The starting design is an 87-residue helical minibinder that lays its third and fourth helices across the β-strands of its target, the sporulation protein Cse60 from Holdemania. All structures and binding effects here are model predictions, so experiments might show something different.

Target sequence: MIQVKVFDEQHEDDLTDSLNEFLAELDEKDVLSVQLATSHFSVIPEQLYSFSGMIVYRIKSAEAGSLNAGGDDDE

Starting design: SDEEQQALLQAGMQAVFAAFESEEKAEQALKEIEELEKESEEENKNLFDAMKFIATKVLMAMEAGIFPEVSAQLMNMAQALWEAINQ

This is the structural model for those sequences.
């Protein structure tokens, strides 16, 4: 089944590290898309950069159901 | 049912694309996506999280006055998510 993970970092190297760390958990053929967006915010302090990433990936349906069936936050 | 869950995902993506039209639409999209997520099954919640993420980045870019610079990249994210949902 299809899953998506999003990433939000303030430094390019941090985004790179987070992406690579997550991609290392996946088989190469299960990675369907990697999308990046870089933005620059000048409103709050002087200058801020936002490095956003999104990975679309495939998992086995039984594993997704097992991970979600834990529902620890549903009490 | 799977058809009902797919309809929730489709409605969420329509809200994401509408968010690109204005700050008001982006604010409305975030509220709508959150309501749709409440009706979603657990296995689909990460897709709604991605929708909220994109709409939030669109809104922040509009508020910061940098939306023209980043809109194409955010649209690429939205389209990749759309394609994933419709596979």
């Amino acid at each position: 089944m299809i899953q998506v993970k999003v990433f939000d970092e303030q430094h390019e190297d941090d985004l790179t590290d987070s992406l690579n760390e997550f991609l290392a958990e996946l088989d190469e053929k299960d990675v369907l898309s990697v999308q990046l967006a870089t933005s620059h915010f000048s409103v709050i302090p002087e200058q801020l950069y936002s490095f956003s990433g999104m990975i679309v990936y495939r998992i086995k349906s039984a594993e997704a159901g097992s991970l979600n069936a834990g529902g620890d936050d549903d009490e | 049912s799977d058809e009902e869950q797919q309809a929730l995902l489709q409605a969420g993506m329509q809200a994401v694309f509408a968010a690109f039209e204005s700050e008001e639409k982006a604010e409305q999209a975030l509220k709508e996506i959150e309501e749709l997520e409440k009706e979603s099954e657990e296995e689909n919640k990460n897709l709604f999280d991605a929708m909220k993420f994109i709409a939030t980045k669109v809104l922040m870019a509009m508020e910061a006055g940098i939306f023209p610079e980043v809109s194409a990249q955010l649209m690429n994210m939205a389209q990749a998510l759309w394609e994933a949902i419709n596979q």

Along binder helix 3, Glu43 and Asn46 hydrogen-bond to target Gln3, Leu47 and Ala50 rest on target Val4, and Phe53 lies over target Val6, Asp8 and Ser52. Binder Lys57 forms a salt bridge with target Asp8 and a hydrogen bond to target Ser50, and Ala64 meets target Phe41. Along binder helix 4, Ile66 touches target Ser39, Gln73 reaches target Ala37 and Thr38, and Ala80 sits against target Gln35. Binder Met77 spans neighbouring target strands, from Gln35 to Ala37 and from Ser52 to Met54. Every replacement is made in the binder, on the current lead, which at first is this design.

Trial 1, Q73M, is predicted to leave the stability of the complex about unchanged. Methionine keeps the glutamine's contact with target Ala37 but gives up its hydrogen bond to the backbone of target Thr38. Either that bond is worth little or the more hydrophobic side chain makes up for it. The replacement is not kept.

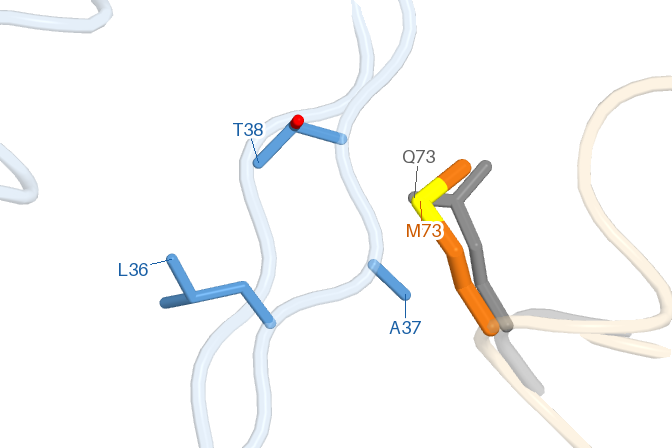
Q73M beside target Leu36, Ala37 and Thr38, with the old side chain in gray, the new one in orange and the target's residues in blue. Only one of the repeated predictions is pictured each time, with dashes for its possible hydrogen bonds; the text follows the consensus of the predictions, so the two can differ.

Trial 2 makes I54V, and the variant is probably as good a binder as the current lead. Ile54, in helix 3, only grazes target Met54, and the shorter valine has no lasting contact with the target. Binder Asn46 picks up a hydrogen bond to the backbone of target Val4, with no evident benefit. Ile54 stays.

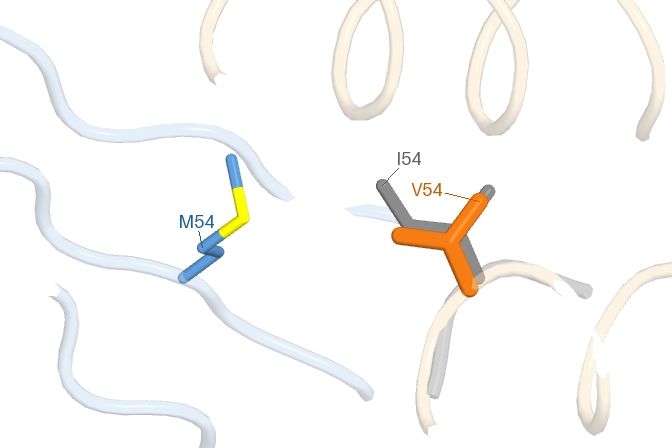
I54V next to target Met54.

In trial 3, the binder bearing F53L and Q73V is expected to stick to the target less well than the current lead. The variant cannot be placed reliably, so its contacts are unknown. Leucine may cover target Val6, Asp8 and Ser52 less fully than the aromatic ring, and the short, β-branched valine may suit helix 4 poorly. The two effects cannot be separated, and both replacements are dropped.

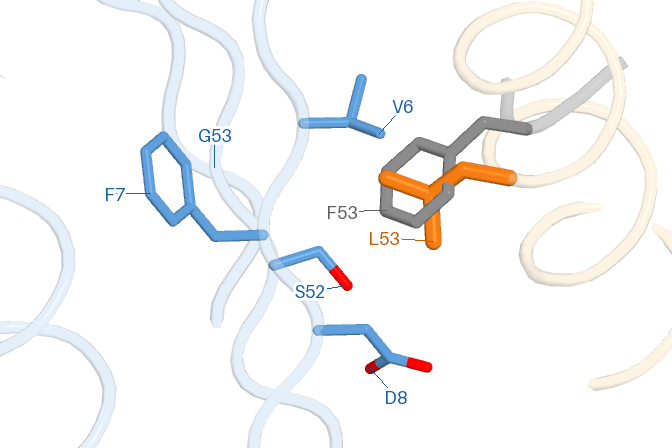
F53L among target Val6, Phe7, Asp8, Ser52 and Gly53.

Trial 4 is A80F, and the predicted outcome is a loss of affinity. The alanine's methyl group sits against target Gln35, whereas the phenylalanine variant yields no trustworthy bound arrangement. A plausible reading is that helix 4 runs too close to the sheet here to admit a ring. Ala80 is retained.

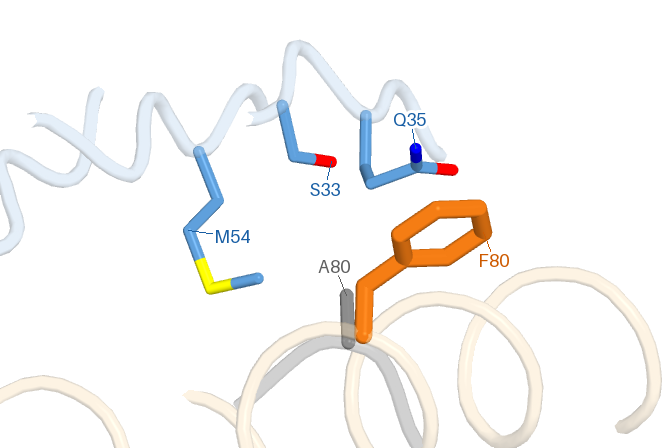
A80F with target Ser33, Gln35 and Met54.

Trial 5, A64R, leaves the modelled complex about as stable as before. Arginine leans on target Phe41 from helix 3, as alanine does, and its charge finds no partner. The site seems able to accommodate a long, flexible side chain without rewarding it, and the lead stands.

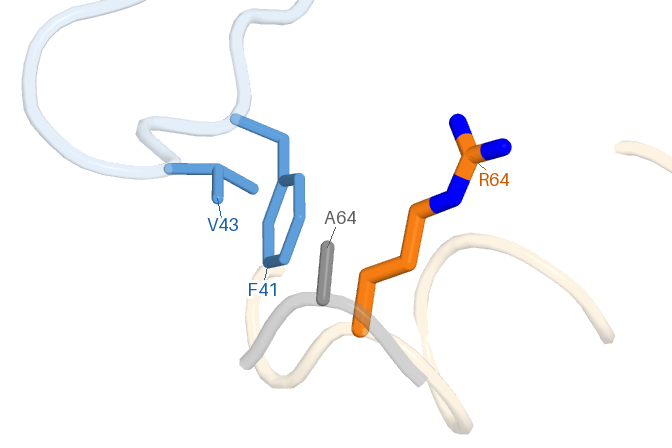
A64R near target Phe41 and Val43.

Trial 6 introduces Q87Y, probably giving a binder on a par with the current lead. Gln87, in the loop at the binder's C-terminus, brushes target Ile2 and Leu32, while tyrosine settles more firmly on Ile2. A contact made from a mobile chain end may be worth little. The tyrosine is not carried forward.

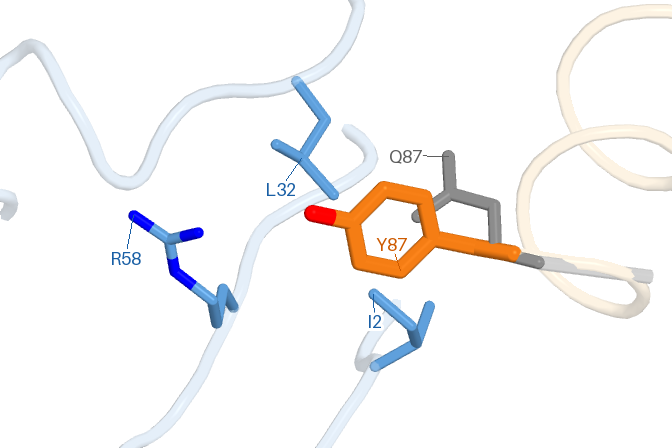
Q87Y with target Ile2, Leu32 and Arg58.

In trial 7, the binder bearing N76S is predicted to hold the target about as well as the current lead. Both asparagine and serine only skim target Gln35 from helix 4. Neighbouring binder Met77 loses touch with target Ala37 and Gly53 at no apparent cost, which suggests some play in its fit. Asn76 remains.

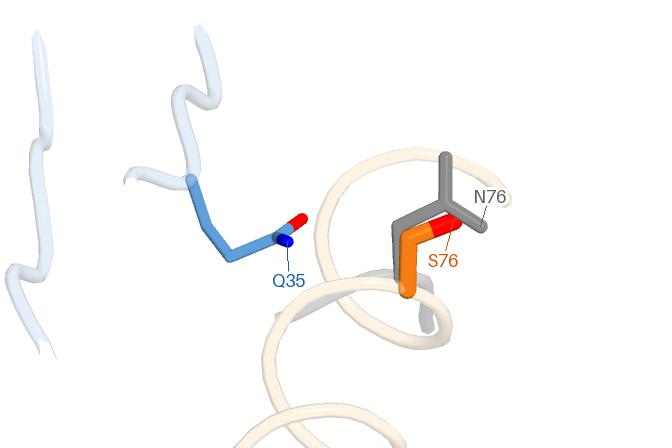
N76S beside target Gln35.

Trial 8 pairs A7E with Q73E, and the prediction is essentially no change in affinity. Position 7, in helix 1, makes no consistent contact with the target in either form. Glu73 is close to glutamine in shape and preserves both the packing against target Ala37 and the hydrogen bond to the backbone of Thr38. Neither replacement is adopted.

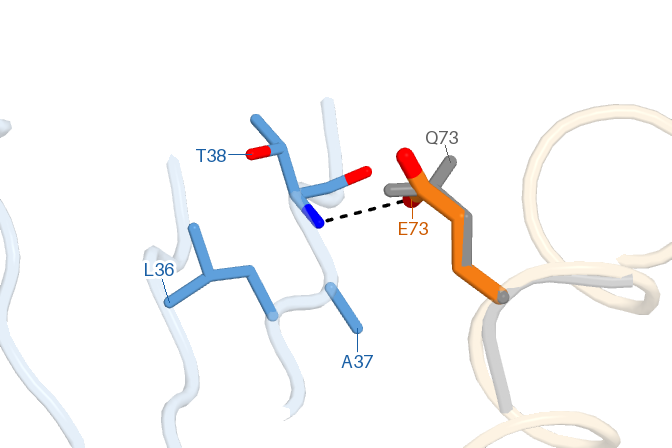
Q73E alongside target Leu36, Ala37 and Thr38.

Trial 9, L47F, is predicted to stabilize the complex. From helix 3, leucine reaches only target Val4, while phenylalanine covers target Ile2 as well. Binder Asn46 and Leu81 also come to rest on Val4, although the backbone hydrogen bond between binder Glu43 and target Gln3 is lost. Alternate residues of a strand point the same way, so Ile2 and Val4 form a hydrophobic patch, and the broader ring likely buries more of it. The L47F variant becomes the current lead.

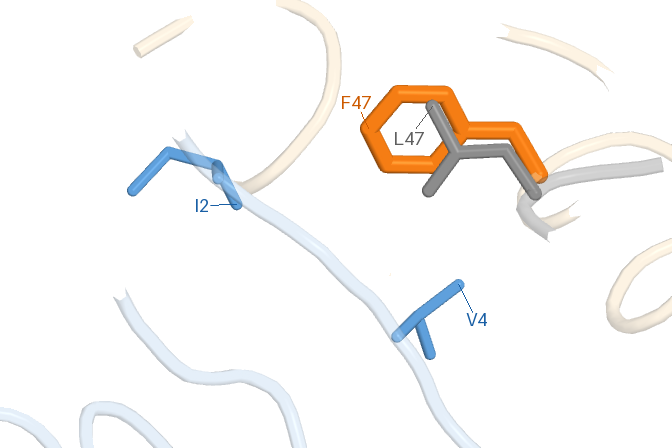
L47F with target Ile2 and Val4.

Trial 10 combines Q73E and M77W, and versus the current lead the variant is probably a far weaker binder. No dependable binding geometry emerges. Since Q73E is tolerated in trial 8, suspicion falls on the tryptophan, though this trial does not isolate it. A rigid indole may be unable to fit where flexible methionine lies across target Gln35, Leu36, Ser52 and Met54. Both replacements are discarded.

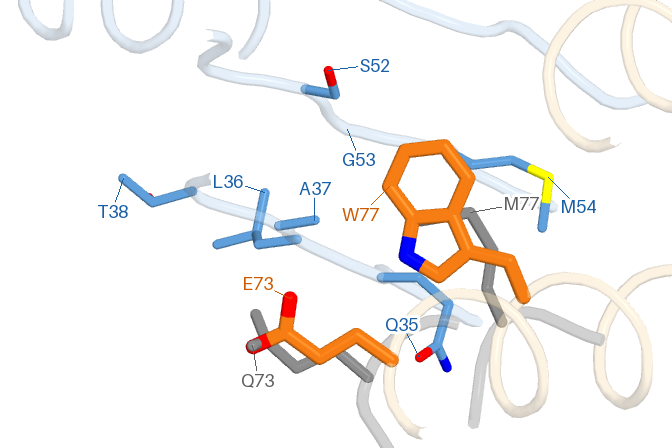
M77W and Q73E with target Gln35 to Thr38 and Ser52 to Met54.

In trial 11, the binder bearing Q73T is expected to stick to the target worse than the current lead. Threonine still touches target Ala37 but lacks the hydrogen bond to target Thr38. Methionine also lacks that bond and is tolerated, so its loss alone is a poor explanation. More likely, a short β-branched residue fills the space less well or strains helix 4, which would also fit the valine in trial 3. Gln73 stays.

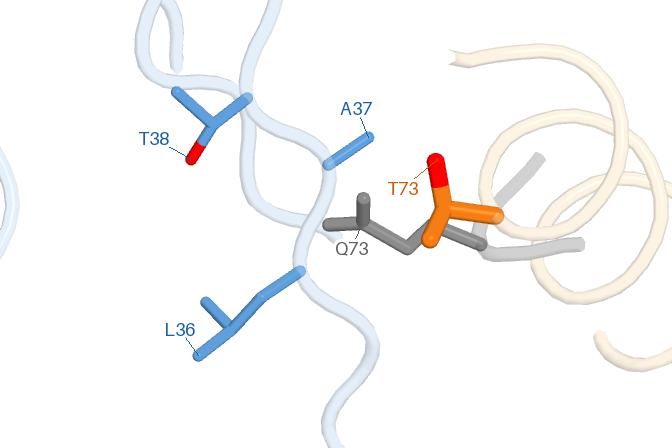
Q73T next to target Leu36, Ala37 and Thr38.

Trial 12 brings M60E and V70D together, and the predicted outcome is a gain of affinity. Met60 in helix 3 has no stable target contact, whereas Glu60 lies against target Phe41. In helix 4, Asp70 keeps the valine's contact with target Ser39 and also meets target His40, hydrogen-bonding to both its backbone and its side chain. Nearby, binder Ala61 gains a backbone-to-backbone hydrogen bond with His40, and binder Ala64 gains contact with His40 and a backbone hydrogen bond to target Gln47. Binder Ile66 leaves target Phe41.

A carboxylate is a good acceptor for backbone and histidine NH groups, so Asp70 offers an attractive explanation, but neither replacement is tested alone. Both pass into the current lead, joining L47F.

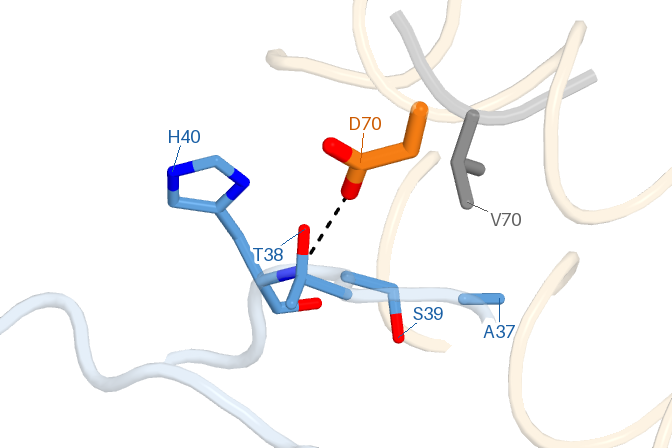
V70D with target Ala37, Thr38, Ser39 and His40.

Trial 13, E41D with L74V, is predicted to destabilize the complex severely. Binder position 41 is in a loop and has no persistent target contact either way. Leu74 in helix 4 lightly touches target Ala37 and Ser39, and valine grazes only Ala37. Elsewhere, binder Ala61 and Ala64 lose their hold on target His40, and binder Phe53 parts from target Phe7. The helices may have shifted, but the contacts at the replaced positions do not explain so large a loss. The pair is dropped.

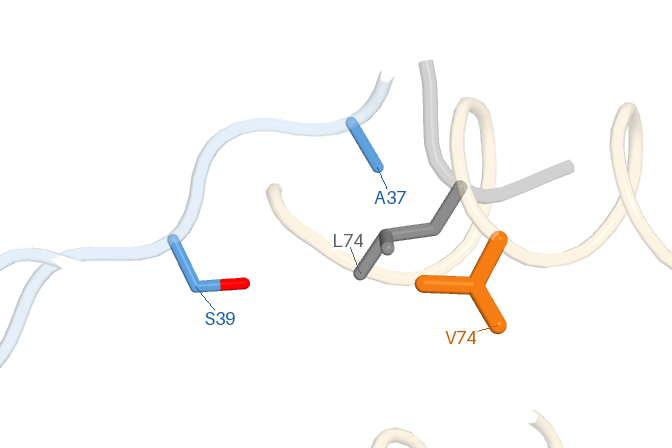
L74V near target Ala37 and Ser39.

Trial 14 makes E60D and A61I, and the variant is probably a weaker binder than the current lead. The shorter aspartate no longer reaches target Phe41, and Ile61 only brushes target Ser39, without the alanine's backbone bond to His40. Binder Ala64 loses its links to target His40 and Gln47, and binder Ile66 also loses Gln47, while Leu74 gains contact with target Ala37. Reduced reach, added bulk or both may unseat this end of helix 3. Neither replacement is kept.

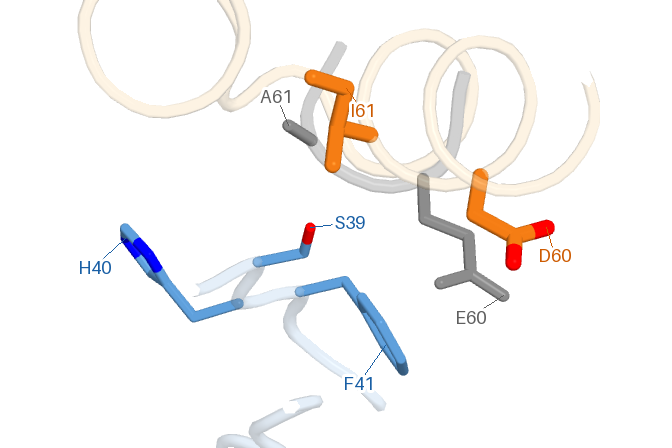
A61I and E60D beside target Ser39, His40 and Phe41.

In trial 15, the binder bearing A64I is modelled as holding the target less tightly than the current lead. Isoleucine still meets target His40 and Phe41, but the backbone hydrogen bond to target Gln47 disappears. So do the hydrogen bonds from binder Ala61 to target His40 and from binder Asn46 to target Val4, along with the contact of binder Phe53 with target Phe7. Arginine is tolerated here in the starting design, so the trouble may be β-branching, or a snugger site since trial 12, more than size itself. Ala64 remains.

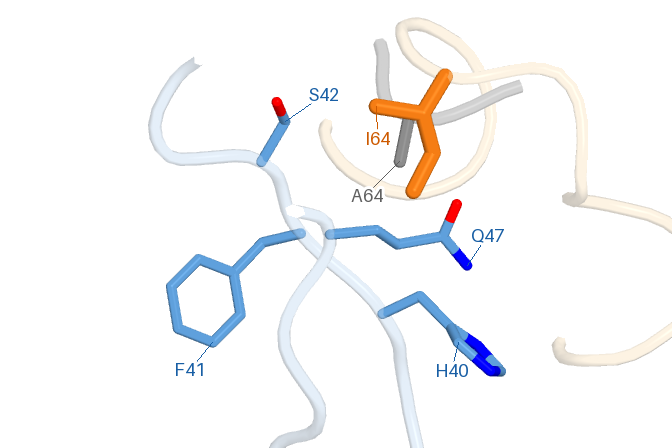
A64I among target His40, Phe41, Ser42 and Gln47.

Trial 16 is M77S, and the predicted outcome is a large loss of affinity. In the lead, Met77 covers target Gln35, Leu36, Ser52, Gly53 and Met54, while the serine variant cannot be positioned with any certainty. A small polar residue presumably leaves the middle of the interface unfilled. Together with trial 10, this suggests a site suited to a medium-sized, adaptable hydrophobic side chain. Met77 is retained.

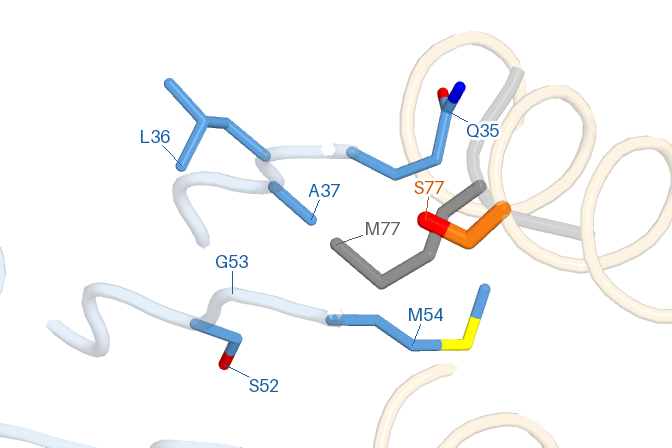
M77S with target Gln35 to Ala37 and Ser52 to Met54.

Trial 17, I66S, stabilizes the complex in the prediction. Ile66, early in helix 4, rests against target His40 and Gln47. Serine keeps the His40 contact and forms a hydrogen bond to Gln47, although binder Ala61 loses its backbone bond with His40. A small hydroxyl group probably matches these polar neighbours better than a hydrocarbon does. I66S joins the current lead.

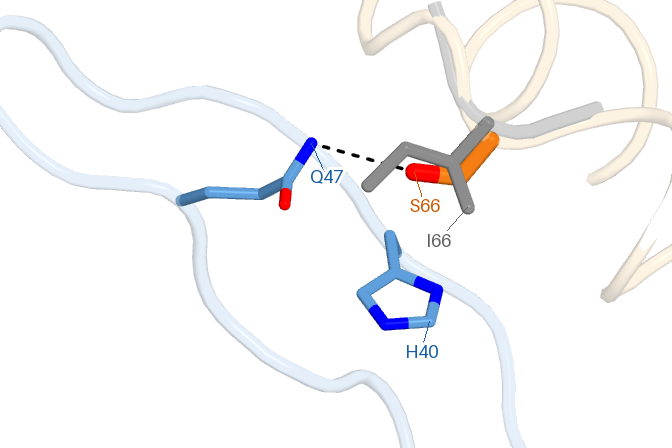
I66S next to target His40 and Gln47.

Trial 18 makes A80I, and versus the current lead the variant is probably a much weaker binder. Isoleucine keeps the contact with target Gln35 and adds target Met54, and binder Asn76 gains a hydrogen bond to Gln35. These added contacts do not explain the result. As with phenylalanine in trial 4, the likely inference is crowding where helix 4 approaches the sheet. The replacement is discarded.

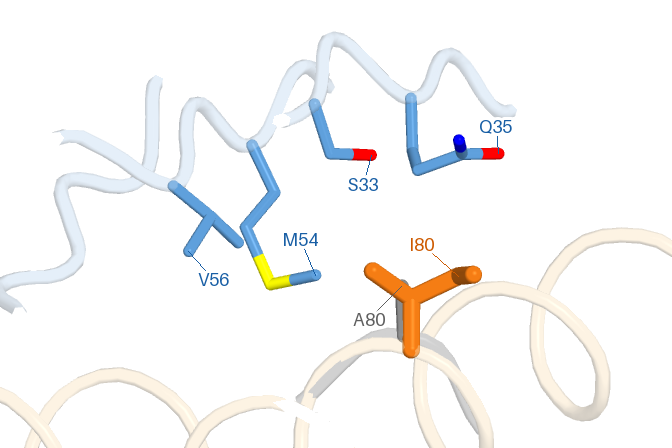
A80I with target Ser33, Gln35, Met54 and Val56.

The best design overall is the lead from trial 17, which carries L47F, M60E, I66S and V70D. It is predicted to bind far better than the starting design, and its interface is modelled with confidence.

Final design: SDEEQQALLQAGMQAVFAAFESEEKAEQALKEIEELEKESEEENKNFFDAMKFIATKVLEAMEAGSFPEDSAQLMNMAQALWEAINQ

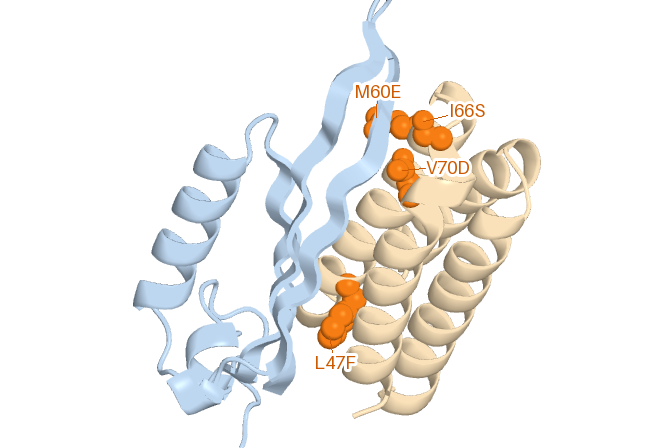
The whole final complex, with the target in pale blue, the binder in pale orange and the side chains that differ from the start as orange spheres.

For this target, the predictions favor a pair of helices lying close across the sheet, with hydrophobic side chains over its N-terminal strand and centre. Binder position 47 does better with an aromatic ring spanning target Ile2 and Val4, and position 77 with a flexible methionine bridging the strands around target Leu36 and Gly53. Binder Phe53 covers target Val6 to Asp8, though its only replacement comes paired with another. The salt bridge from binder Lys57 to target Asp8 and the hydrogen bonds from binder Glu43 and Asn46 to target Gln3 are present at both start and finish, but are untested.

Around target His40, Phe41 and Gln47, the predictions favor polar binder residues: a serine at 66 to hydrogen-bond with Gln47 and, judged as a pair, an aspartate at 70 to engage His40 and a glutamate at 60 long enough to reach Phe41. Binder position 73 accepts a long side chain without β-branching, whether or not it makes a hydrogen bond.

The predictions argue against enlarging binder Ala80, cutting Met77 down to serine, or placing β-branched residues at 64 and 73. The paired trials also advise caution with tryptophan at 77, isoleucine at 61 and valine at 74. Extra contacts alone are a poor guide, since they bring no predicted gain at the binder's C-terminus and accompany a large predicted loss at position 80, where the small alanine is favored.